# Tuning a minibinder against a Pseudomonas DUF6602 protein

The target was a DUF6602 domain-containing protein from Pseudomonas: MSGTDLLLNSIETLRENLMLGHKQSQKYPTTVIGNERELIIESLLARVLPQNVRYGSGVIMDCYGKTSGQVDIVLECEQSFSLPITSGKQRLYFADTVAAAIEVKSDLGKQKAEAFAQSDAVQRLQRKKSKKDFRLNNQYIVPSYIIAFKGPAEKKLSDLLYKECRKKKQLYPTGILCLDPAYFFSFEPTGNYEATGDNAIFAFLCSLSNWLSFNRDSRFDIKSYLSLLN

The starting design was an 88-residue minibinder: MIKEKIKKLFKEVKELLEENGYEVYLDELDGIEEDEDFLSIVFQALNKDGEHLTKVIKAKGYGDDDEDLEEAYEELKEFYEELKEYFK

Predicted complex (target, then binder):
Amino acid sequence: MSGTDLLLNSIETLRENLMLGHKQSQKYPTTVIGNERELIIESLLARVLPQNVRYGSGVIMDCYGKTSGQVDIVLECEQSFSLPITSGKQRLYFADTVAAAIEVKSDLGKQKAEAFAQSDAVQRLQRKKSKKDFRLNNQYIVPSYIIAFKGPAEKKLSDLLYKECRKKKQLYPTGILCLDPAYFFSFEPTGNYEATGDNAIFAFLCSLSNWLSFNRDSRFDIKSYLSLLN
Amino acid sequence: MIKEKIKKLFKEVKELLEENGYEVYLDELDGIEEDEDFLSIVFQALNKDGEHLTKVIKAKGYGDDDEDLEEAYEELKEFYEELKEYFK
């Protein structure tokens, strides 16, 4: 068996496990499962990402006091901190120390307005500029992904993006992963990470990994946030 | 006046992007003319290779207190200079 065969088998297994978990979660009342879809995605990310990548859920704020809405999955930069909110599971994150934000939807076609608005709000948070070269650093926004278990056909995605982003004056997300039909498309400066079919999850992981690497050196400036308290 | 400097530079940034093959499909300068809590400067643009460029700058956008507006101007100016360097 070639390395390519092993890779393809591994990617297929990841996708099948996600879809199986989703199917099983739909057998229970909403009050029982709550946010089960985000837990499914979170659990798989924990198995494929390095252990030093912390994740959770909550609200992201910037140094001007603006906040995102509720974010399903937040990946923290290495050597950072976040503050708990009263619920114990929800956290307050700082835009400067967030490596990526992920919105998880069961059906992007039905939840498009919510998904794109949440992604836009995250990306509009101000981050302080790094003194690195322009290629990656000058787009110092919080990367924002949408992961959907179901969504529109690939050929309809362009029309969806026009309606939800261009017409509404909202930012394109960093990337969209759809599991059924399977595709990943990115909208980022380092080239297009994209795939259809079984390779979609791998393309998403490549895109995410690139941003985790880029954000590894992010500088946290607590002084700017302290000014808000006076 | 700092608000007029920001408006001029905003236009120059957009022109520089367009001159270098980017379609600027989101260009937002909010809060400059109004009594709002924040000035917001946003660009999102796409080149022929499908590469997206996104820039977000915020400042408090009010009155005669120009310190935050000067910071926004300097950030926008730095972005402009970095684009010039990136495009040669």
């Amino acid at each position: 068996m070639s390395g390519t065969d092993l890779l393809l088998n591994s990617i297929e297994t990841l996708r099948e496990n996600l879809m199986l978990g989703h199917k099983q979660s739909q057998k229970y009342p909403t009050t029982v499962i709550g946010n089960e879809r985000e837990l499914i995605i979170e659990s798989l990310l924990a198995r494929v990402l390095p252990q030093n990548v912390r994740y959770g859920s909550g609200v992201i704020m910037d140094c001007y006091g603006k906040t995102s809405g509720q974010v399903d999955i937040v990946l923290e930069c290495e050597q950072s901190f976040s503050l708990p909110i009263t619920s114990g599971k929800q956290r307050l994150y700082f835009a400067d120390t967030v490596a990526a934000a992920i919105e998880v939807k069961s059906d992007l076609g039905k939840q498009k307005a919510e998904a794109f608005a949440q992604s836009d709000a995250v990306q509009r948070l101000q981050r302080k500029k790094s003194k690195k070269d322009f290629r990656l650093n000058n787009q110092y926004i919080v990367p924002s992904y949408i992961i959907a278990f179901k969504g529109p056909a690939e050929k309809k995605l362009s029309d969806l993006l026009y309606k939800e982003c261009r017409k509404k004056k909202q930012l394109y997300p960093t990337g969209i992963l759809c599991l059924d039909p399977a595709y990943f498309f990115s909208f980022e400066p380092t080239g297009n990470y994209e795939a259809t079919g079984d390779n979609a999850i791998f393309a998403f992981l490549c895109s995410l990994s690139n941003w985790l690497s880029f954000n590894r050196d992010s500088r946290f400036d607590i002084k700017s946030y302290l000014s808000l308290l006076n | 006046m700092i608000k007029e400097k920001i408006k001029k530079l905003f236009k120059e940034v957009k022109e520089l992007l367009e001159e270098n093959g980017y379609e600027v499909y989101l260009d937002e300068l909010d809060g400059i003319e109004e009594d709002e809590d924040f000035l917001s400067i946003v660009f999102q643009a796409l080149n022929k290779d499908g590469e997206h460029l996104t820039k977000v700058i915020k400042a408090k956008g009010y009155g005669d207190d120009d310190e935050d507006l000067e910071e926004a101007y300097e950030e926008l100016k730095e972005f402009y200079e970095e684009l010039k360097e990136y495009f040669k």

The binder began with three strands and its second helix against the target. The site mixed basic target residues, including Arg124, Arg166 and Lys169, with the greasier Tyr64, Ile141, Leu171, Tyr172 and Phe187. Every structure and binding outcome here was computed rather than measured.

## The strands

Trial 1 put tryptophan in place of Phe38, which lay against target Tyr64 and Lys66, and threonine in place of Gln44, which touched target Leu171 and hydrogen-bonded to the Tyr172 backbone. Once both were in, predicted affinity was lower, and the starting design remained the current lead. The binder could not be placed reliably, so any reason is tentative, but threonine may have been too short for the hydrogen bond.

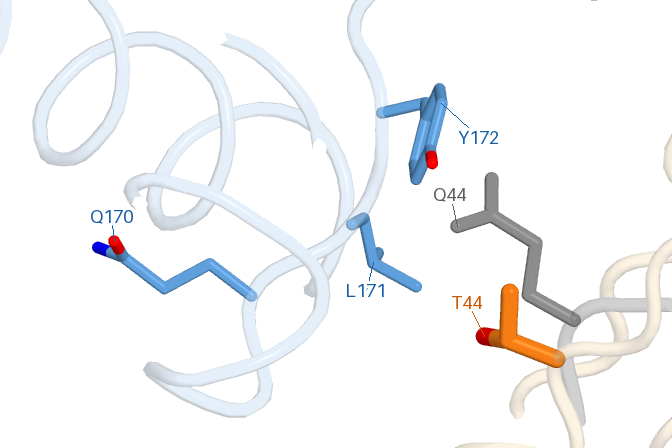
Threonine in place of Gln44 near target Gln170, Leu171 and Tyr172, with the old side chain gray, the new one orange and the target blue. Throughout, dashed lines are the polar contacts of just the one model drawn; the text goes by what most predictions agree on, which may be fewer bonds.

Trial 2 tried lysine in place of Leu26, which rested on target Lys169 and Leu171, and glutamine in place of Glu51, which met target Pro189. The binder bearing these was predicted to stick worse than the current lead. Its position was again uncertain, though a lysine facing target Lys169 could plausibly be repelled.

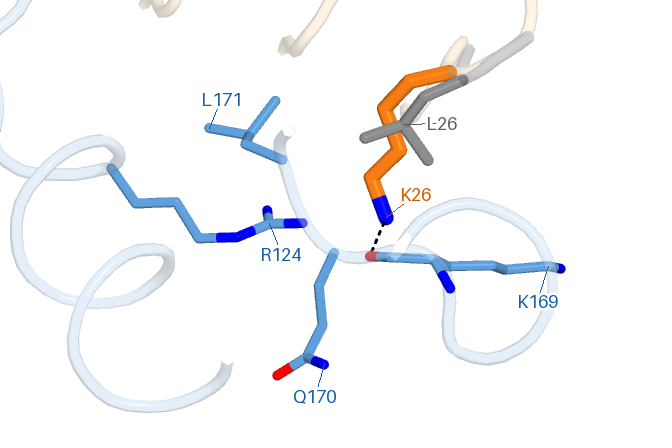
Lysine in place of Leu26, with target Arg124, Lys169 and Leu171.

Trial 3 introduced asparagine in place of Phe38, phenylalanine in place of Leu53 and methionine in place of Ile57. Phe38 lay on target Tyr64 and Lys66, Leu53 had no lasting contact, and Ile57 grazed target Gln126. With these adopted, the target was predicted to be held more tightly, and all three were kept. The new residues only brushed target Tyr64, Arg135 and Gln126, respectively, which explains little. Elsewhere, binder Leu46 settled against target Arg166 and Tyr172.

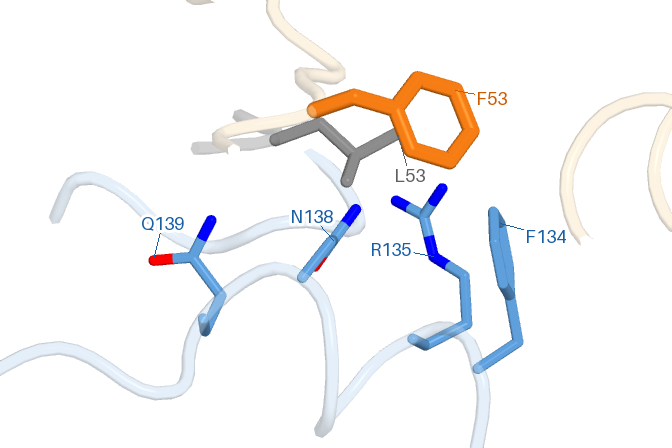
Phenylalanine in place of Leu53, with target Phe134, Arg135 and Asn138.

## The third strand and second helix

Trial 4 set isoleucine in place of Lys55, which sat near target Lys129, and phenylalanine in place of Glu82, which leaned on target Phe134. The swaps made the modelled binder stickier, and both joined the current lead. Ile55 made no lasting contact, while Phe82 stayed against target Phe134. Removing a repulsion between lysines and pairing aromatic rings could each have helped.

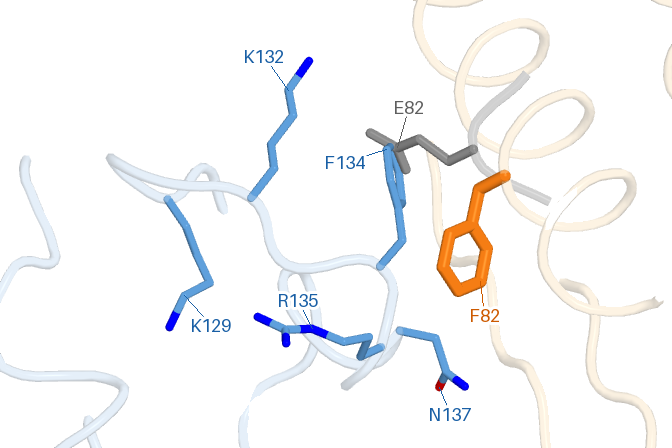
Phenylalanine in place of Glu82, with target Lys129, Phe134 and Arg135.

Trial 5 used leucine in place of Glu51, asparagine in place of Phe53 and serine in place of Thr54. Glu51 touched target Thr190 and Gly191, Phe53 skimmed target Phe134 and Asn137, and the Thr54 backbone hydrogen-bonded to that asparagine. The variant's predicted binding fell far below the current lead's. The binder shifted: Leu51 met target Leu161, Tyr172 and Phe187, while Asn53 and Ser54 made only glancing contacts. Binder Gln44, Leu46 and His52 all left target Phe187, suggesting that the new greasy contact came at the expense of a better arrangement.

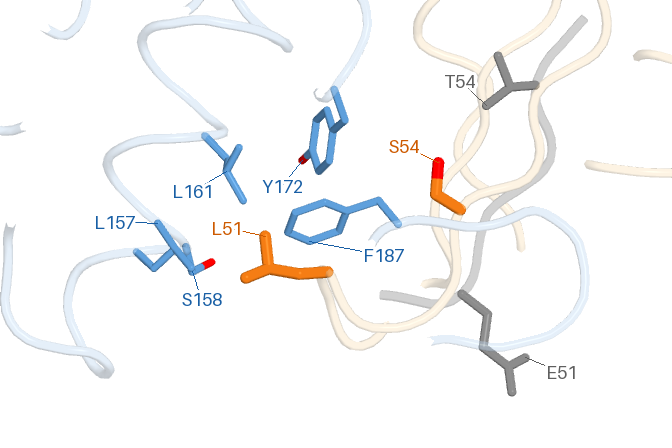
Leucine in place of Glu51 and serine in place of Thr54, with the old binder overlaid on the new pose beside target Leu161, Tyr172 and Phe187.

Trial 6 placed lysine in place of Asp49, which brushed target Gly191 and Asn192, and aspartate in place of Glu75, which formed a salt bridge with target Lys132 and a hydrogen bond with Gln139. The pair amounted to a predicted downgrade. Lys49 found no steady partner, and Asp75 merely grazed target Phe134. The shorter acid lost both polar links here, which may have contributed.

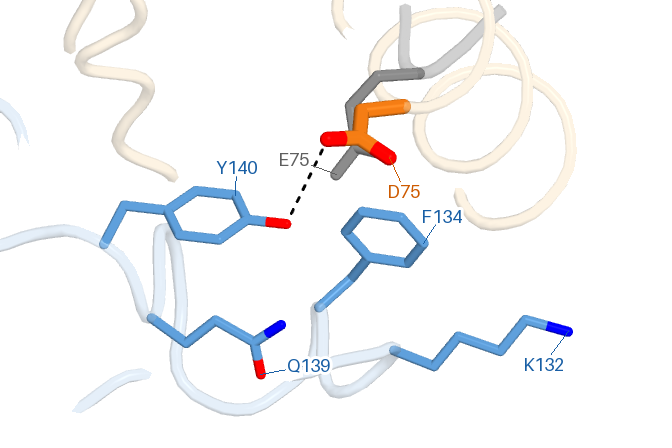
Aspartate in place of Glu75, with target Lys132, Phe134 and Gln139.

## Around target Leu171 and Tyr172

Trial 7 put valine in place of Tyr25 and leucine in place of His52. Tyr25 lay on target Arg166 and Tyr172 and hydrogen-bonded to the Gln170 backbone; His52 ran along target Phe187, Glu188 and Pro189, bonding to the backbone there. Once both were in, predicted affinity rose, and this became the current lead. Val25 kept target Arg166 and Tyr172. Leu52 nestled against target Tyr172 and Phe187, its backbone bonding to Asn137, and binder Asp49 gained a backbone bond with target Asn192. Leucine probably suited the aromatic patch better than polar histidine, though neither swap was tested alone.

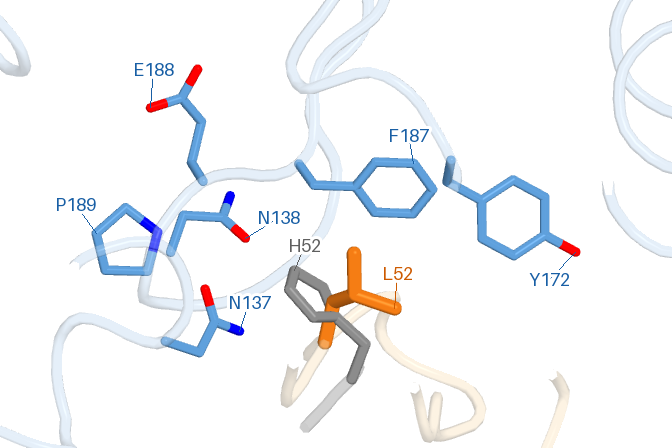
Leucine in place of His52, with target Asn137, Tyr172 and Phe187.

Trial 8 tried valine in place of Leu26, lysine in place of Glu51 and isoleucine in place of Met57. Leu26 rested on target Lys169 and Leu171, Glu51 skimmed target Asn137 and the Pro189 loop, and Met57 grazed target Gln126. This binder was predicted to stick less well than the current lead. Val26 added target Gln170, Lys51 pressed closer to the loop, and Ile57 changed little. Binder Asp49 lost its bond to target Asn192, however, and binder Leu46 left target Phe187, perhaps outweighing the gains.

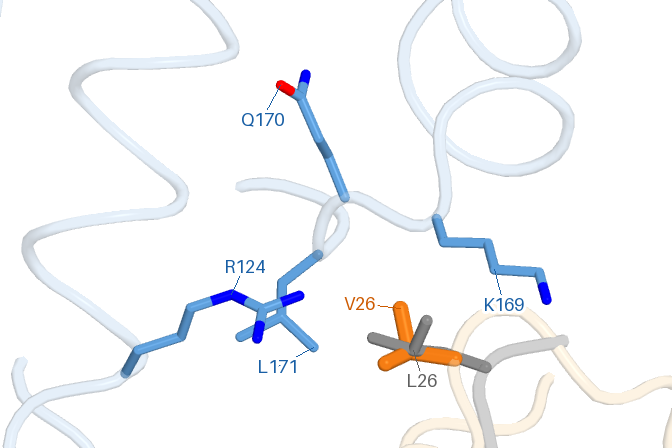
Valine in place of Leu26, with target Lys169, Gln170 and Leu171.

Trial 9 introduced alanine in place of Leu26, isoleucine in place of Val42 and glutamine in place of Ala59. Leu26 and Val42 shared target Leu171, also touching Lys169 and Arg124, respectively, while Ala59 brushed target Tyr64. With these adopted, the predicted hold was far weaker. Ala26 scarcely reached target Leu171, Ile42 kept only Arg124, and Gln59 stayed peripheral. Uncovering Leu171 probably hurt, as may the loss of helix salt bridges to target Lys128 and Lys223.

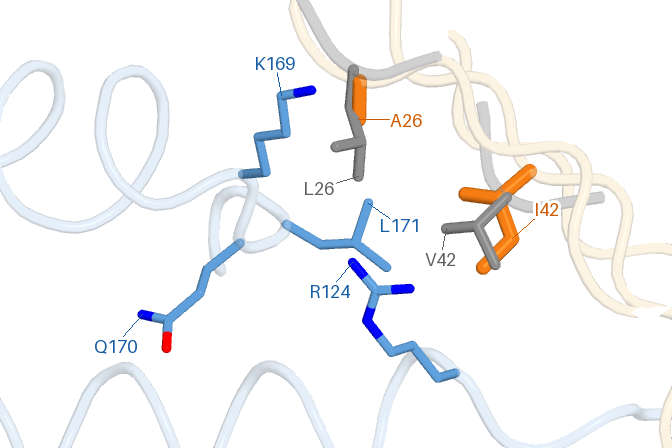
Alanine in place of Leu26 and isoleucine in place of Val42, with target Arg124, Lys169 and Leu171.

## The binder's acidic side chains

Trial 10 set lysine in place of Glu15, methionine in place of Val24 and aspartate in place of Glu75. Only Glu75 reached the target, lightly, at Lys132 and Tyr140. The swaps left the modelled binder less sticky. Lys15 and Met24 stayed clear, while Asp75 gained a salt bridge to target Lys132 and a hydrogen bond to Tyr140. These contacts do not explain the decline.

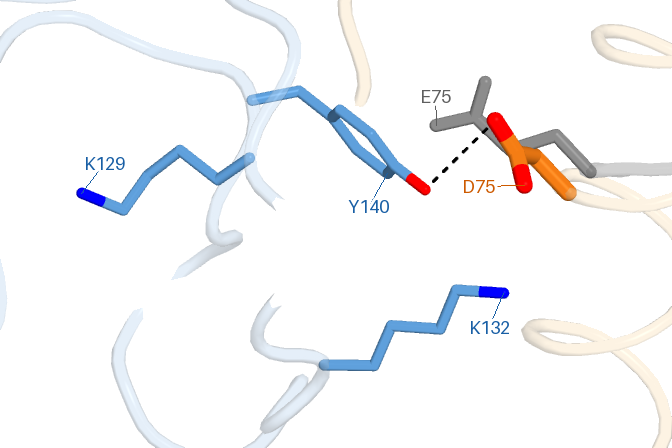
Aspartate in place of Glu75, with target Lys129, Lys132 and Tyr140.

Trial 11 paired lysine in place of Glu51, at the edge of the target's Pro189 loop, with aspartate in place of Glu75, near target Lys132 and Tyr140. The variant underperformed the current lead in predicted binding. Asp75 bonded as in trial 10, and Lys51 hydrogen-bonded to the target Ser186 backbone. The cost may have lain elsewhere, as binder Leu46 left target Phe187 and binder Glu67 left target Lys223.

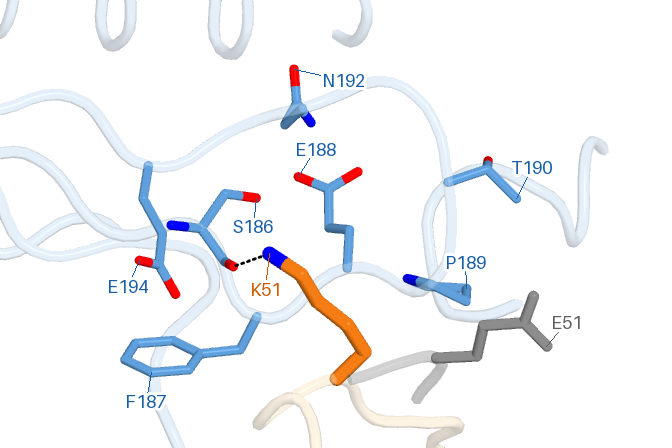
Lysine in place of Glu51, with target Ser186, Glu188 and Pro189.

Trial 12 used asparagine in place of Lys60, aspartate in place of Glu75 and aspartate in place of Glu78. Lys60 lay on target Tyr64, Glu75 skimmed target Lys132 and Tyr140, and Glu78 formed a salt bridge with that lysine while touching target Phe134. Together they were a predicted step down. Asn60 kept target Tyr64, Asp75 touched only lightly, and Asp78 kept target Phe134 but lost the bridge, probably for lack of reach.

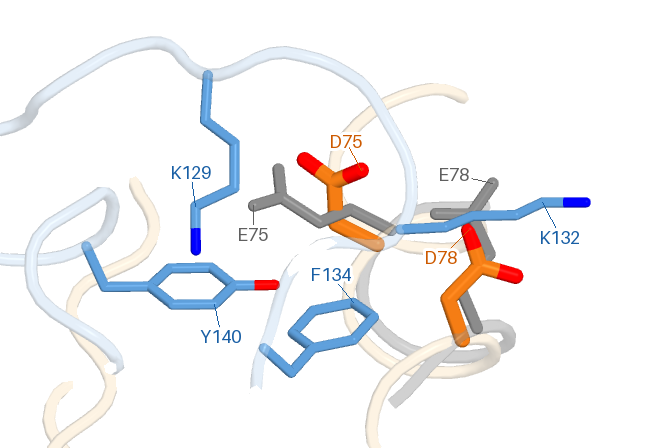
Aspartates in place of Glu78 and Glu75, with target Lys132, Phe134 and Tyr140.

Trial 13 combined lysine in place of Glu51, beside the target's Pro189 loop, with aspartate in place of Glu78, the partner of target Lys132 and Phe134. Once both were in, predicted affinity dropped. Lys51 bonded to target Ser186 and Glu194, but Asp78 again missed Lys132. As in every trial with Lys51, binder Leu46 left target Phe187, hinting that the lysine unsettled nearby packing.

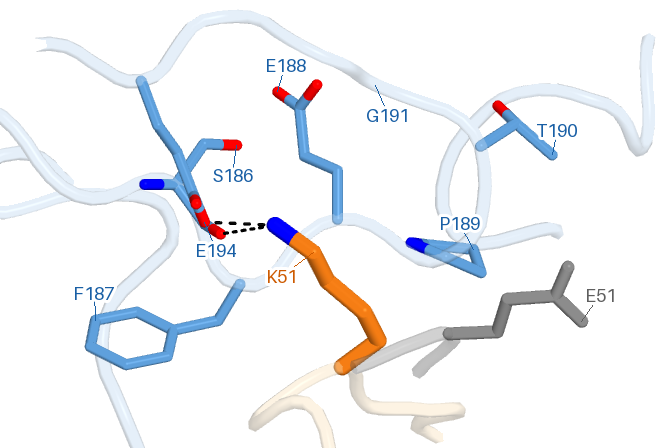
Lysine in place of Glu51, with target Ser186, Pro189 and Glu194.

## Around target Arg124 and Phe134

Trial 14 put valine in place of Glu28, which formed a salt bridge with target Arg124, and valine in place of Phe79, which lay against target Phe134. The binder bearing these was predicted to stick far worse. Val28 only grazed target Lys169, and Val79 lost steady contact. Valine offered neither the charge for the arginine nor the bulk to reach the ring, a likely double cost.

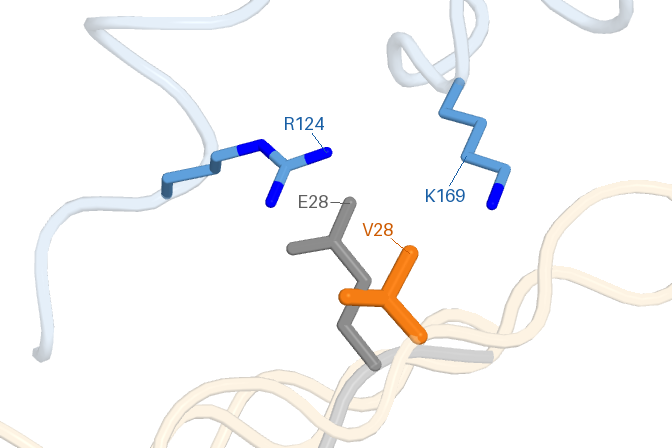
Valine in place of Glu28, with target Arg124 and Lys169.

Trial 15 tried isoleucine in place of Lys58 and valine in place of Phe79, the neighbor of target Phe134. Lys58 formed a salt bridge with target Asp62, hydrogen-bonded to the Arg124 backbone, and lay against Tyr64 and Gln126, bonding to both through its own backbone. With these adopted, the target was predicted to be held far more weakly. Ile58 kept target Tyr64 and Gln126 but lost Asp62 and Arg124, presumably for want of an amino group. Val79 hardly reached target Phe134.

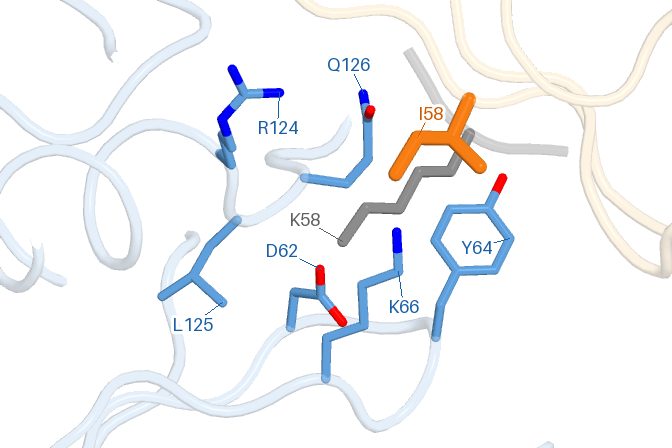
Isoleucine in place of Lys58, with target Asp62, Tyr64, Arg124 and Gln126.

Trial 16 introduced isoleucine in place of Glu28 and methionine in place of Glu67, residues that formed salt bridges with target Arg124 and Lys223, respectively. The swaps made the modelled binder far less sticky. Ile28 only brushed target Arg124 and Lys169, and Met67 found no partner. Neutral side chains probably left these basic spots unsatisfied.

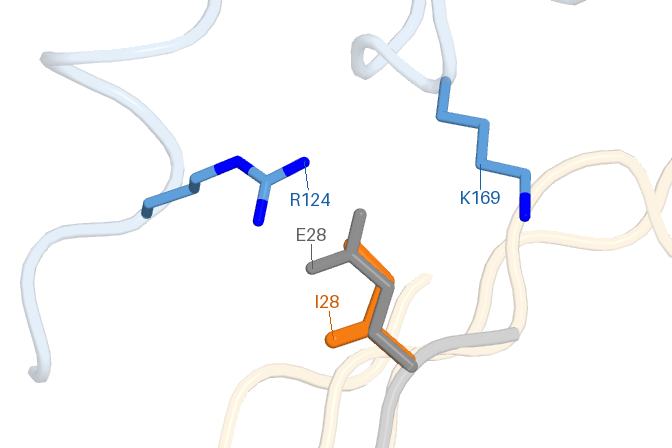
Isoleucine in place of Glu28, with target Arg124 and Lys169.

Trial 17 set arginine in place of Glu67, the partner of target Lys223, and tyrosine in place of Phe82, which rested on target Phe134 and Arg135. The variant's predicted binding trailed the current lead's. Arg67 brought like charge near target Lys223, Tyr82 lost steady contact, and binder Phe79 also left target Phe134. Repulsion and a disturbed aromatic cluster were both plausible causes.

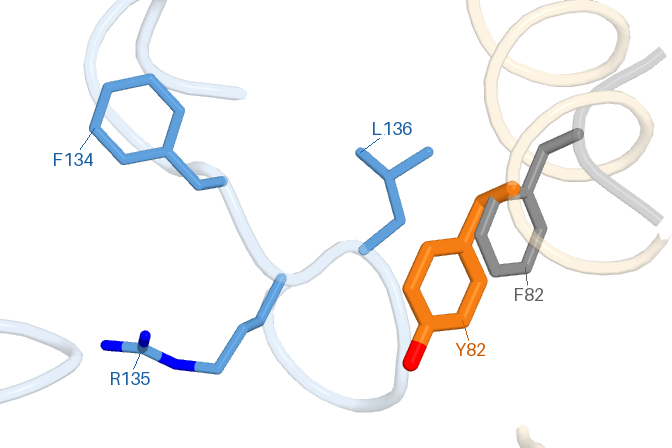
Tyrosine in place of Phe82, with target Phe134 and Arg135.

## What the target wants

The best design came from trial 7 and carried Val25, Asn38, Leu52, Phe53, Ile55, Met57 and Phe82. Its interface was modelled with confidence, and its predicted binding was far better than the starting design's.

Its sequence was: MIKEKIKKLFKEVKELLEENGYEVVLDELDGIEEDEDNLSIVFQALNKDGELFTIVMKAKGYGDDDEDLEEAYEELKEFYEFLKEYFK

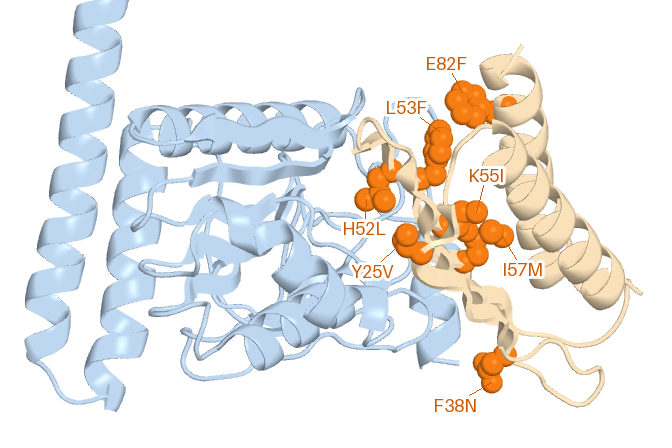
The final complex, with the target pale blue, the binder pale orange and the side chains changed from the start as orange spheres.

Because swaps always came in groups, individual preferences remain inferences. The predictions favored hydrophobic binder residues over the target's greasy patches: Leu26 and Val42 on Leu171, Leu52 on Tyr172 and Phe187, and Phe79 and Phe82 on Phe134. They also favored polar side chains with enough reach: binder Glu28, Glu67 and Glu78 for target Arg124, Lys223 and Lys132, binder Lys58 for target Asp62, and binder Gln44 for the target Tyr172 backbone.

The predictions argued against neutralizing or reversing those charges, shrinking Leu26 or Phe79, and placing positive binder residues beside target lysines. Variants with Lys51 or Asp75 were always predicted to bind worse, even when they formed new bonds, so the designs favored were those that kept the wider interface intact.